# Nanobody substitutions against a phage T4 protein

The target is the uncharacterized 12.4 kDa protein in the nrdA-td intergenic region of Enterobacteria phage T4.

Target sequence: MTNYSSVGRLCRVVNKYKSDFDVNIHRGTFWGNYVGKDAGSREAAIELFKKDFIRRIKSGEITKAHLEPLRGMRLGCTCKPKPCHGDIIAHIVNRLFKDDFQVEDLCN

Starting nanobody, numbered sequentially along the chain: QLQLVESGGGLVQAGGSMRLSCAASRNVSDYWSGWHRQAPGKQRELVAKIKKKYTSYADSVKGRFTISRDNTKNTVYLQMNSLKVEDTAVYYCAAFDLETAKFYWGQGTQVTVSS

This is the structural model for those sequences.
Amino acid sequence: MTNYSSVGRLCRVVNKYKSDFDVNIHRGTFWGNYVGKDAGSREAAIELFKKDFIRRIKSGEITKAHLEPLRGMRLGCTCKPKPCHGDIIAHIVNRLFKDDFQVEDLCN
Amino acid sequence: QLQLVESGGGLVQAGGSMRLSCAASRNVSDYWSGWHRQAPGKQRELVAKIKKKYTSYADSVKGRFTISRDNTKNTVYLQMNSLKVEDTAVYYCAAFDLETAKFYWGQGTQVTVSS
Repeated sequence: MTNYSSVGRLCRVVNKYKSDFDVNIHRGTFWGNYVGKDAGSREAAIELFKKDFIRRIKSGEITKAHLEPLRGMRLGCTCKPKPCHGDIIAHIVNRLFKDDFQVEDLCN
Repeated sequence: QLQLVESGGGLVQAGGSMRLSCAASRNVSDYWSGWHRQAPGKQRELVAKIKKKYTSYADSVKGRFTISRDNTKNTVYLQMNSLKVEDTAVYYCAAFDLETAKFYWGQGTQVTVSS
């Protein structure tokens, strides 16, 4: 049996046209940046996404059960090497599943 | 619509082996597929999952359990070796669609490990 384990591999964003990926994070999927759709800049779109994503996690709309499957996965987007909302997703997934980290520690 | 059907559970002596199967009603090779279990008085926990070449195991089963998949049969297997009484639980097949963030569950199969 070949064990290509996700242990020790971080969740991260890749450019889906330049790399294999595991999950599409564009609009049309659960992970899309819907709140940033009409933002005036890339940075504004990412900030809107971050605030909304953290709110959804704290409210229970997005749970650890939704996020755990993303551990070690390559999140496919078209933006890299530029920043995108997938960086927020990957950062939060990587923090949430460290020992002793709690949802309450995300921001406030 | 996705349906998952487990088979292979039953009674086994400690130290023994058992193989669980989970047949999916359609191709789920892009999903996380796997097994959770729930022992009496405990919360349901992930045991093992597989997606393409990626696998993940709970620490309590590493080295004893092996998850595998046959894509031609849309079936996921859990080979359980060196079974312990603590492995006694209802085992549930699960699939998780990463793009929709939806779980699909089977009805469960009882595994009982006697000492």

All structures and binding effects here are computed predictions, and experiments might show something different.

## T100L

What does leucine do in place of Thr100, in the binder's CDR3?

It is predicted to be tolerated. Both side chains only graze the target's Phe30, so the extra hydrophobic surface appears to go unused. The starting sequence remains the working design.

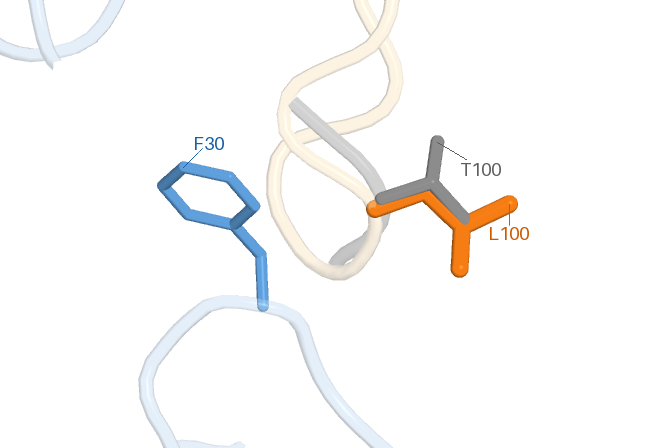
T100L beside target Phe30, with the old side chain in gray, the new one in orange and target residues in blue. These views use one predicted model apiece and draw its polar contacts as dashes; only those that persist from model to model count as bonds in the text.

## K51Y and F96V

How does K51Y in CDR2 combine with F96V in CDR3?

The predicted result is neutral, and neither is kept. Where Lys51 only brushes the target's Asp22 and Met73, Tyr51 rests against both and hydrogen-bonds to the Asp22 backbone. The small Val96, however, gives up most of Phe96's contact with target His66 and Pro69. The effects may cancel.

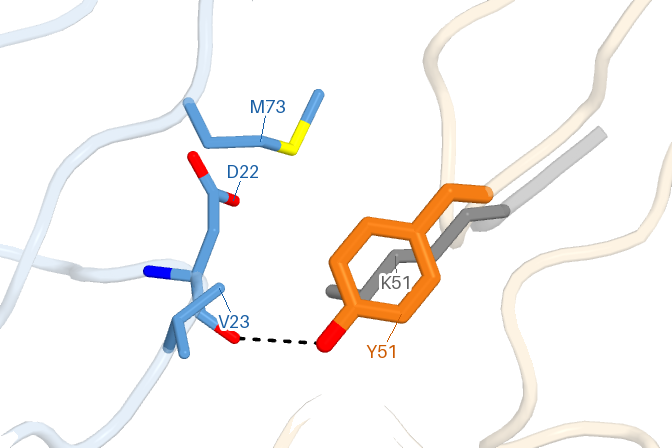
K51Y with target Asp22, Val23 and Met73.

## K49N, T55S and A101Y

What follows from K49N and T55S in CDR2, with A101Y in CDR3?

A large predicted loss follows. In the working design, Lys49 forms a salt bridge with target Glu68, Thr55 hydrogen-bonds to target Asn3, and Ala101 sits against target Phe30. The mutant cannot be placed reliably, so its contacts cannot show which substitution is responsible.

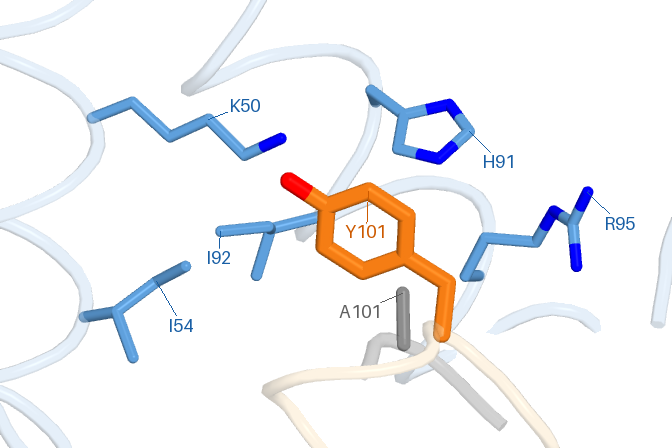
A101Y, with the old binder laid onto the new pose, near target Lys50, Ile54, His91, Ile92 and Arg95.

## Y54D and E99L

What if CDR2 gains an acid through Y54D while CDR3 sheds one through E99L?

The pair is predicted to be damaging. Asp54 still touches the target's Tyr4 but lies near its Asp22, where the like charges probably repel. Leu99 preserves Glu99's contact with target Thr29 and backbone hydrogen bond to target Phe30. Y54D is the likelier cause, though it is not tested alone.

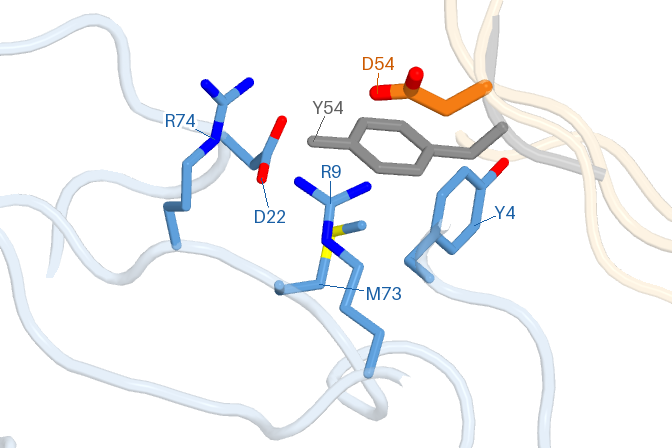
Y54D among target Tyr4, Arg9, Asp22, Met73 and Arg74.

## K53M

Does removing a CDR2 charge with K53M matter?

The prediction is essentially unchanged, and the working design keeps Lys53. Methionine, also long and flexible, lies against target Tyr4 and retains the backbone hydrogen bond to it. The positive charge seems dispensable.

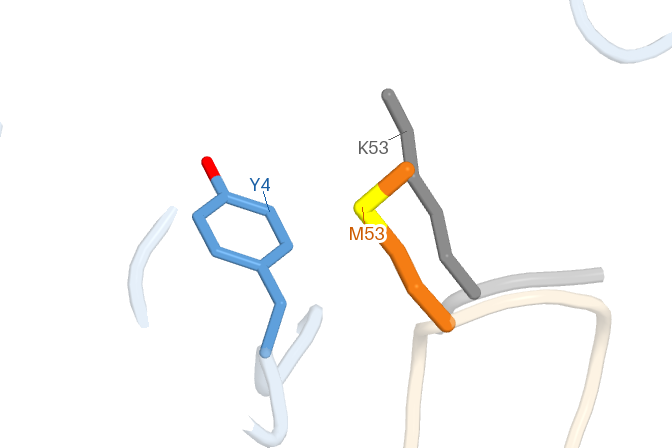
K53M beside target Tyr4.

## K53E, Y54N and L98H

How does the binder respond to K53E, Y54N and L98H together?

This mutant is a predicted loss, and its pose shifts. Positions 53 and 54 leave the target's Tyr4: Glu53 pairs with target Arg74, and Asn54 hydrogen-bonds to target Arg9. In CDR3, His98 keeps leucine's contacts with target Val23, Trp31 and Pro69, adding Leu70 and a hydrogen bond to the Pro69 backbone. These additions apparently do not offset the rearrangement.

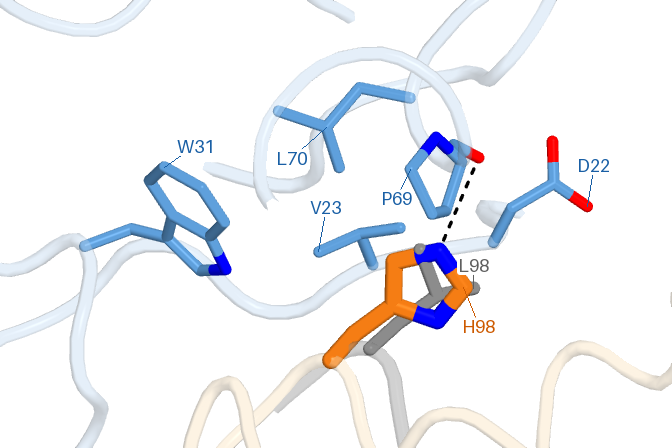
L98H with target Asp22, Val23, Trp31, Pro69 and Leu70.

## K53E, Y54N and E99N

What if E99N accompanies K53E and Y54N instead?

This too is predicted to be damaging. Glu53 has no stable partner and Asn54 only skims the target, so both lose their hold on target Tyr4. Asn99 reproduces Glu99's contacts, which points toward the CDR2 pair as the cause.

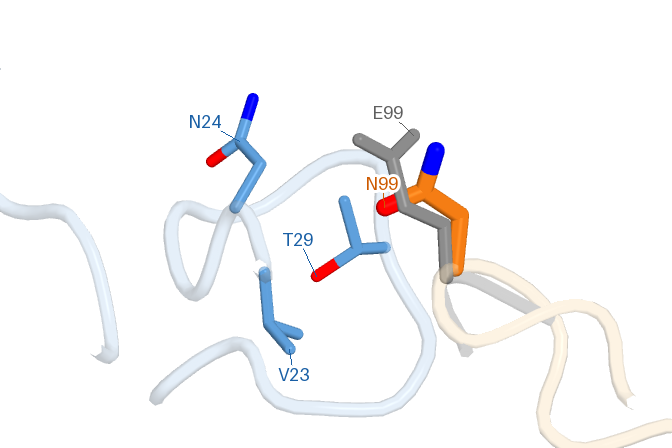
E99N near target Val23, Asn24 and Thr29.

## K53E

What does K53E do alone?

The charge reversal is enough for a predicted loss. Glu53 trades its contacts with target Tyr4 for a salt bridge to target Arg9, and the binder's Tyr54 also comes off Tyr4. Since neutral methionine is tolerated here, the acid may be drawing the loop into a less favorable arrangement.

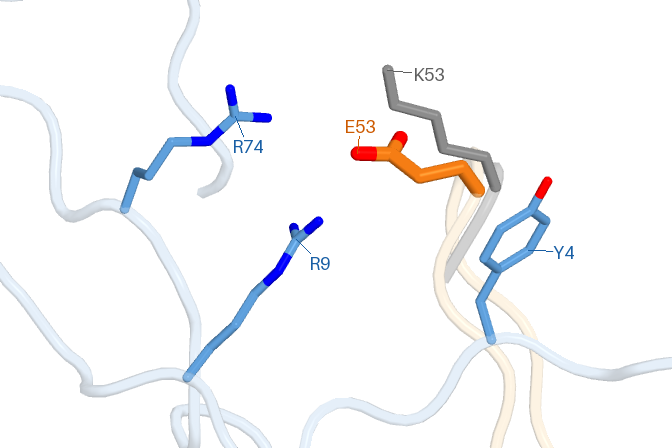
K53E with target Tyr4, Arg9 and Arg74.

## Y54F, T55A and F96I

What comes of removing hydroxyls with Y54F and T55A, and a ring with F96I?

The combination is predicted to be severely damaging. Phe54 moves from the target's Tyr4 to its Arg9 and Arg74, and Ala55 touches target Asn3 without threonine's hydrogen bond. Ile96 loses target His66 and scarcely reaches Pro69. As with valine, a branched side chain seems to cover this helix poorly, but the blame cannot be apportioned.

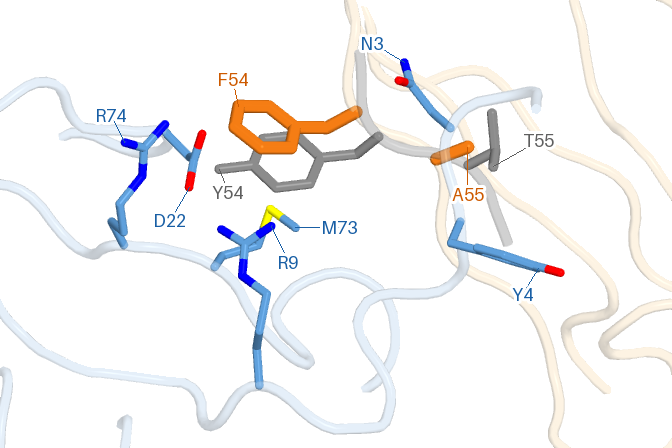
Y54F and T55A with target Asn3, Tyr4, Arg9, Asp22, Met73 and Arg74.

## S56G and L98F

How does the design fare with S56G in CDR2 and L98F in CDR3?

It makes a predicted gain, and both enter the working design. Phe98 retains leucine's contacts and extends to the target's Leu70 and Met73, plausibly filling this hydrophobic patch more fully. Position 56 has no lasting contact before or after, although glycine could contribute through backbone flexibility.

The pose also shifts. The binder's Tyr54 now lies against target Arg9, Gly72 and Met73, while its Lys49 loses the salt bridge to target Glu68 and approaches the like-charged Arg71.

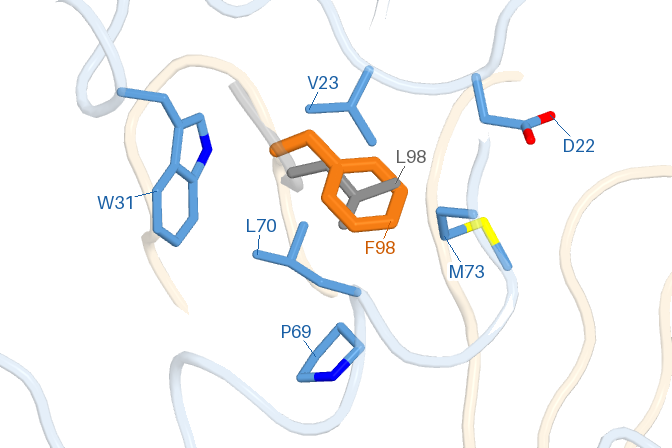
L98F among target Asp22, Val23, Trp31, Pro69, Leu70 and Met73.

## W32I, E99H and A101Q

What happens when W32I in CDR1 joins E99H and A101Q in CDR3?

The predicted loss is large, and no dependable pose emerges. In the working design, Trp32 rests on target Pro69, while Glu99 and Ala101 engage target Phe30. Shrinking the tryptophan or enlarging the alanine could spoil that fit, but there are no reliable new contacts to confirm either idea.

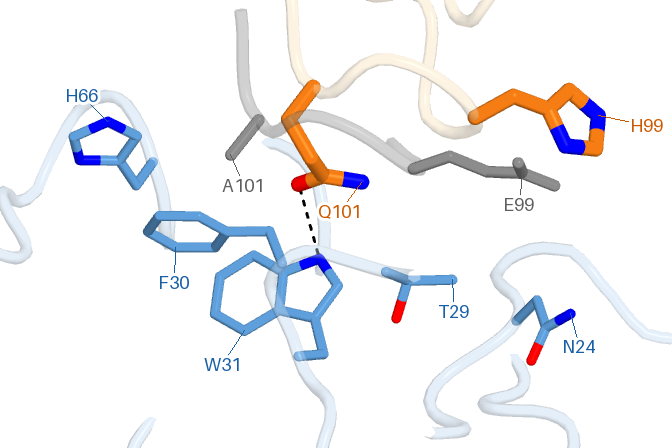
A101Q and E99H with target Asn24, Thr29, Phe30, Trp31 and His66.

## Y54S

What is the effect of trimming the binder's Tyr54 to serine?

Y54S is predicted to be tolerated, but is not carried forward. A hydrogen bond to target Arg9 replaces the ring's packing. The pose shifts, and the backbones of binder Thr55 and Gly56 bond to target Ser6, which may compensate.

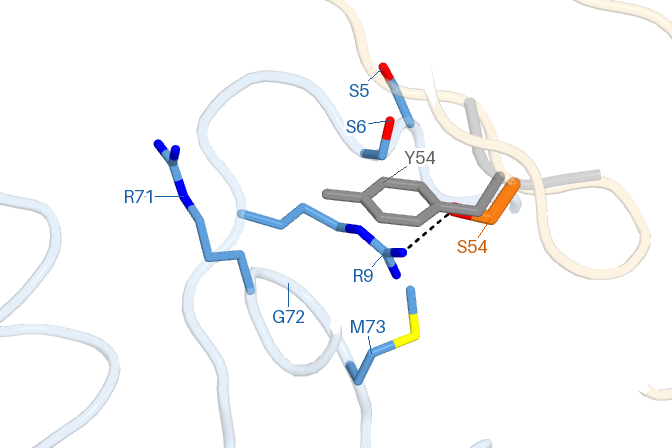
Y54S with target Ser5, Ser6, Arg9, Arg71, Gly72 and Met73.

## K51Y

How does K51Y behave by itself in the current working design?

It is predicted to be advantageous and is kept. Lys51 already touches target Met73; Tyr51 holds that contact, lies against target Asp22 and hydrogen-bonds to its backbone. A ring tipped with a hydroxyl seems well suited to this partly polar surface. Elsewhere, binder Tyr54 gains a hydrogen bond to target Arg74, and binder Lys49 no longer crowds the charge of target Arg71. F96V may have masked this benefit earlier, although the background also differs.

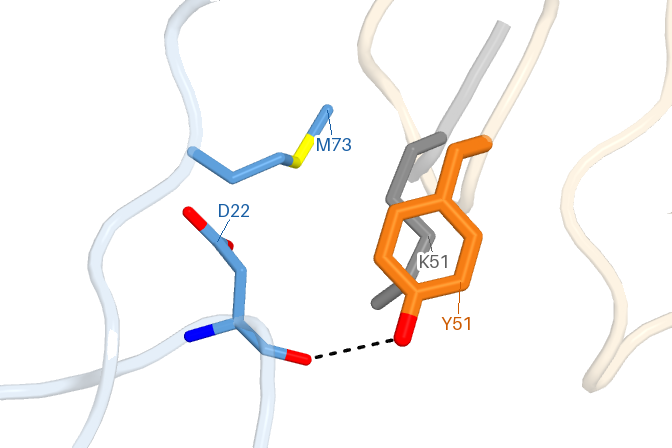
K51Y beside target Asp22 and Met73.

## K53Y and F103W

What do the bulkier side chains of K53Y and F103W bring?

They bring no clear predicted change, and neither is adopted. Unlike the loosely engaged Lys53, Tyr53 touches target Cys107 and forms a backbone hydrogen bond with target Leu106. In CDR3, Trp103 bonds to the target's Ala65 backbone but gives up His66. Binder Phe96 also parts from target Trp31, so the exchanges may balance.

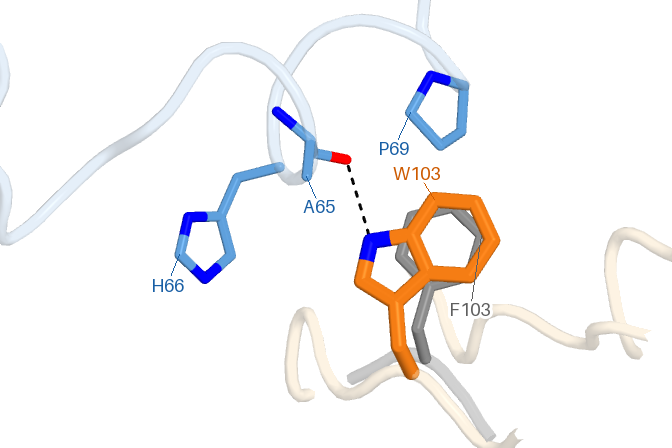
F103W with target Ala65, His66 and Pro69.

## W32L

What results from replacing CDR1's Trp32 with leucine?

The result is a predicted loss. Leu32 still meets target Pro69, but the pose shifts, and the hydrogen bonds from binder Lys49 and Tyr54 to target Arg71 and Arg74 disappear. Lys49 regains its salt bridge to target Glu68 without rescuing the mutant. Tryptophan's bulk may help set the binder's orientation.

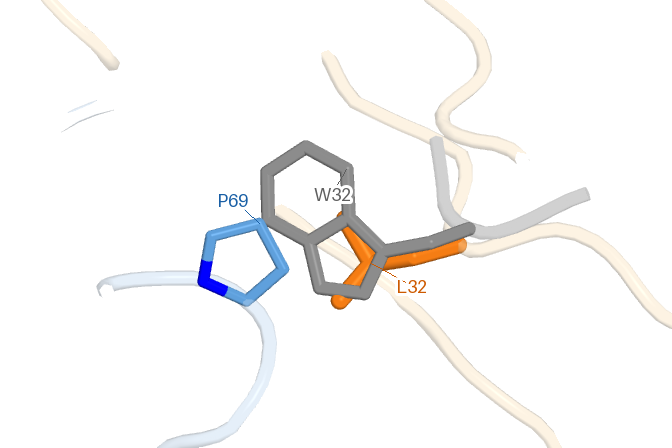
W32L beside target Pro69.

## A101F and F103V

What if A101F and F103V move a ring along CDR3?

The swap is predicted to be strongly damaging. Phe101 reaches only the target residues that alanine already touches, Phe30 and Trp31, while Val103 loses target Pro69. The binder shifts, and its Tyr51 no longer bonds to target Asp22. Crowding at 101, poor coverage at 103, or both could be responsible.

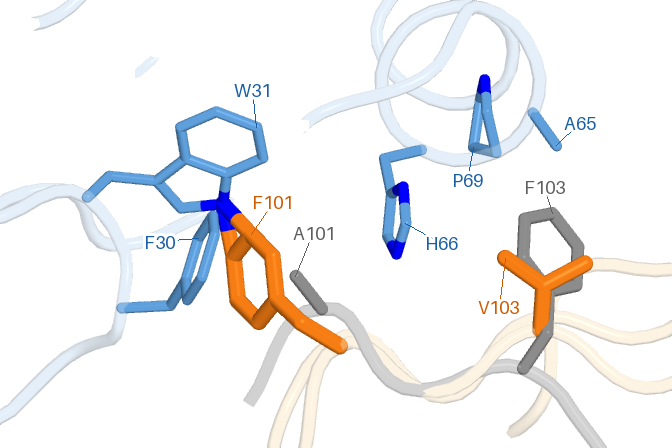
A101F and F103V with target Phe30, Trp31, Ala65, His66 and Pro69.

## Y54L, E99D and F103Y

How do Y54L, E99D and F103Y act together?

They give a predicted gain, and all join the working design. Leu54 forgoes tyrosine's hydrogen bond to target Arg74 and nestles against target Arg9, Met73 and Asp105. Asp99 maintains the backbone bond with target Phe30. Tyr103 leaves target His66 but stays on Ala65 and Pro69, adding a hydrogen bond to the Ala65 backbone, presumably through its hydroxyl. No single substitution can be credited.

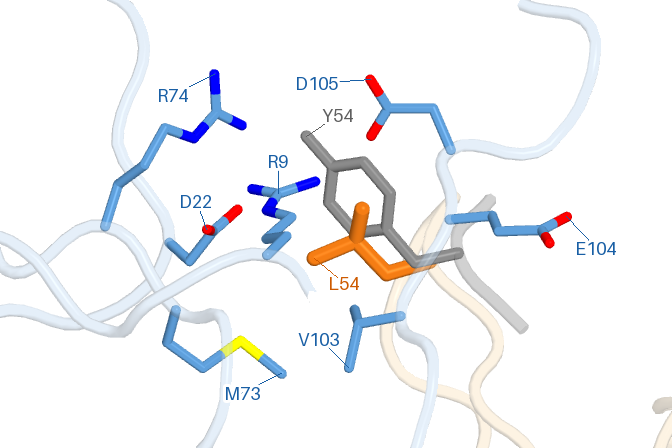
Y54L among target Arg9, Asp22, Met73, Arg74, Val103, Glu104 and Asp105.

## The resulting design and the target's preferences

The best design overall carries K51Y, Y54L, S56G, L98F, E99D and F103Y. It represents a large predicted gain over the start, with a confidently modelled interface.

Final sequence: QLQLVESGGGLVQAGGSMRLSCAASRNVSDYWSGWHRQAPGKQRELVAKIYKKLTGYADSVKGRFTISRDNTKNTVYLQMNSLKVEDTAVYYCAAFDFDTAKYYWGQGTQVTVSS

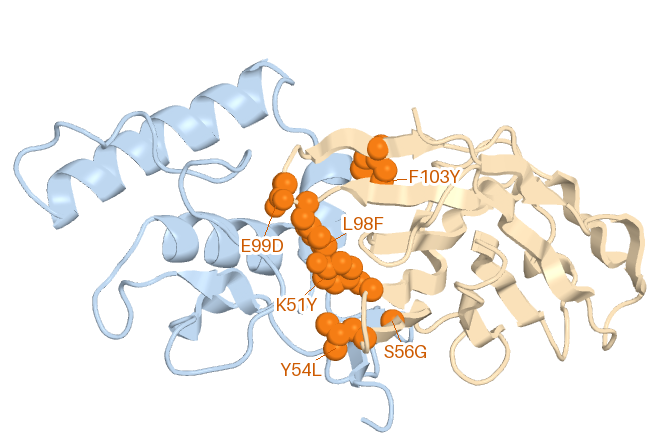
The whole final complex, with the target in pale blue, the binder in pale orange and side chains that differ from the start as orange spheres.

The predictions favor aromatic side chains around the target's Pro69, supplied by the binder's Trp32, Phe96, Phe98 and Tyr103. Phe98 also covers target Val23, Leu70 and Met73. Tyrosine suits sites where a ring can pack while its hydroxyl reaches the target backbone, as at binder positions 51 and 103, with the clearest evidence at 51.

Backbone hydrogen bonds carry much of the remaining interface. Binder position 99 bonds to target Phe30 with a variety of side chains. In the final complex, the binder's Lys53, Thr55, Tyr57 and Asp59 pair with the target's Leu106, Glu104, Gln102 and Asp100, respectively. Beside them, binder Leu46, Lys49 and Ala58 rest against target Phe101, and binder Lys62 forms a salt bridge with target Glu104. Binder position 54 accommodates leucine, tyrosine or serine.

The predictions argue against shrinking the binder's aromatic residues around target Pro69 and, at least in the starting pose, against acids at binder position 53 and possibly 54. They also favor keeping Ala101 small: every mutant that enlarges it is a large predicted loss, though each carries other substitutions. Overall, they favor close packing and hydrogen bonds to the target backbone over salt bridges won at the expense of that fit.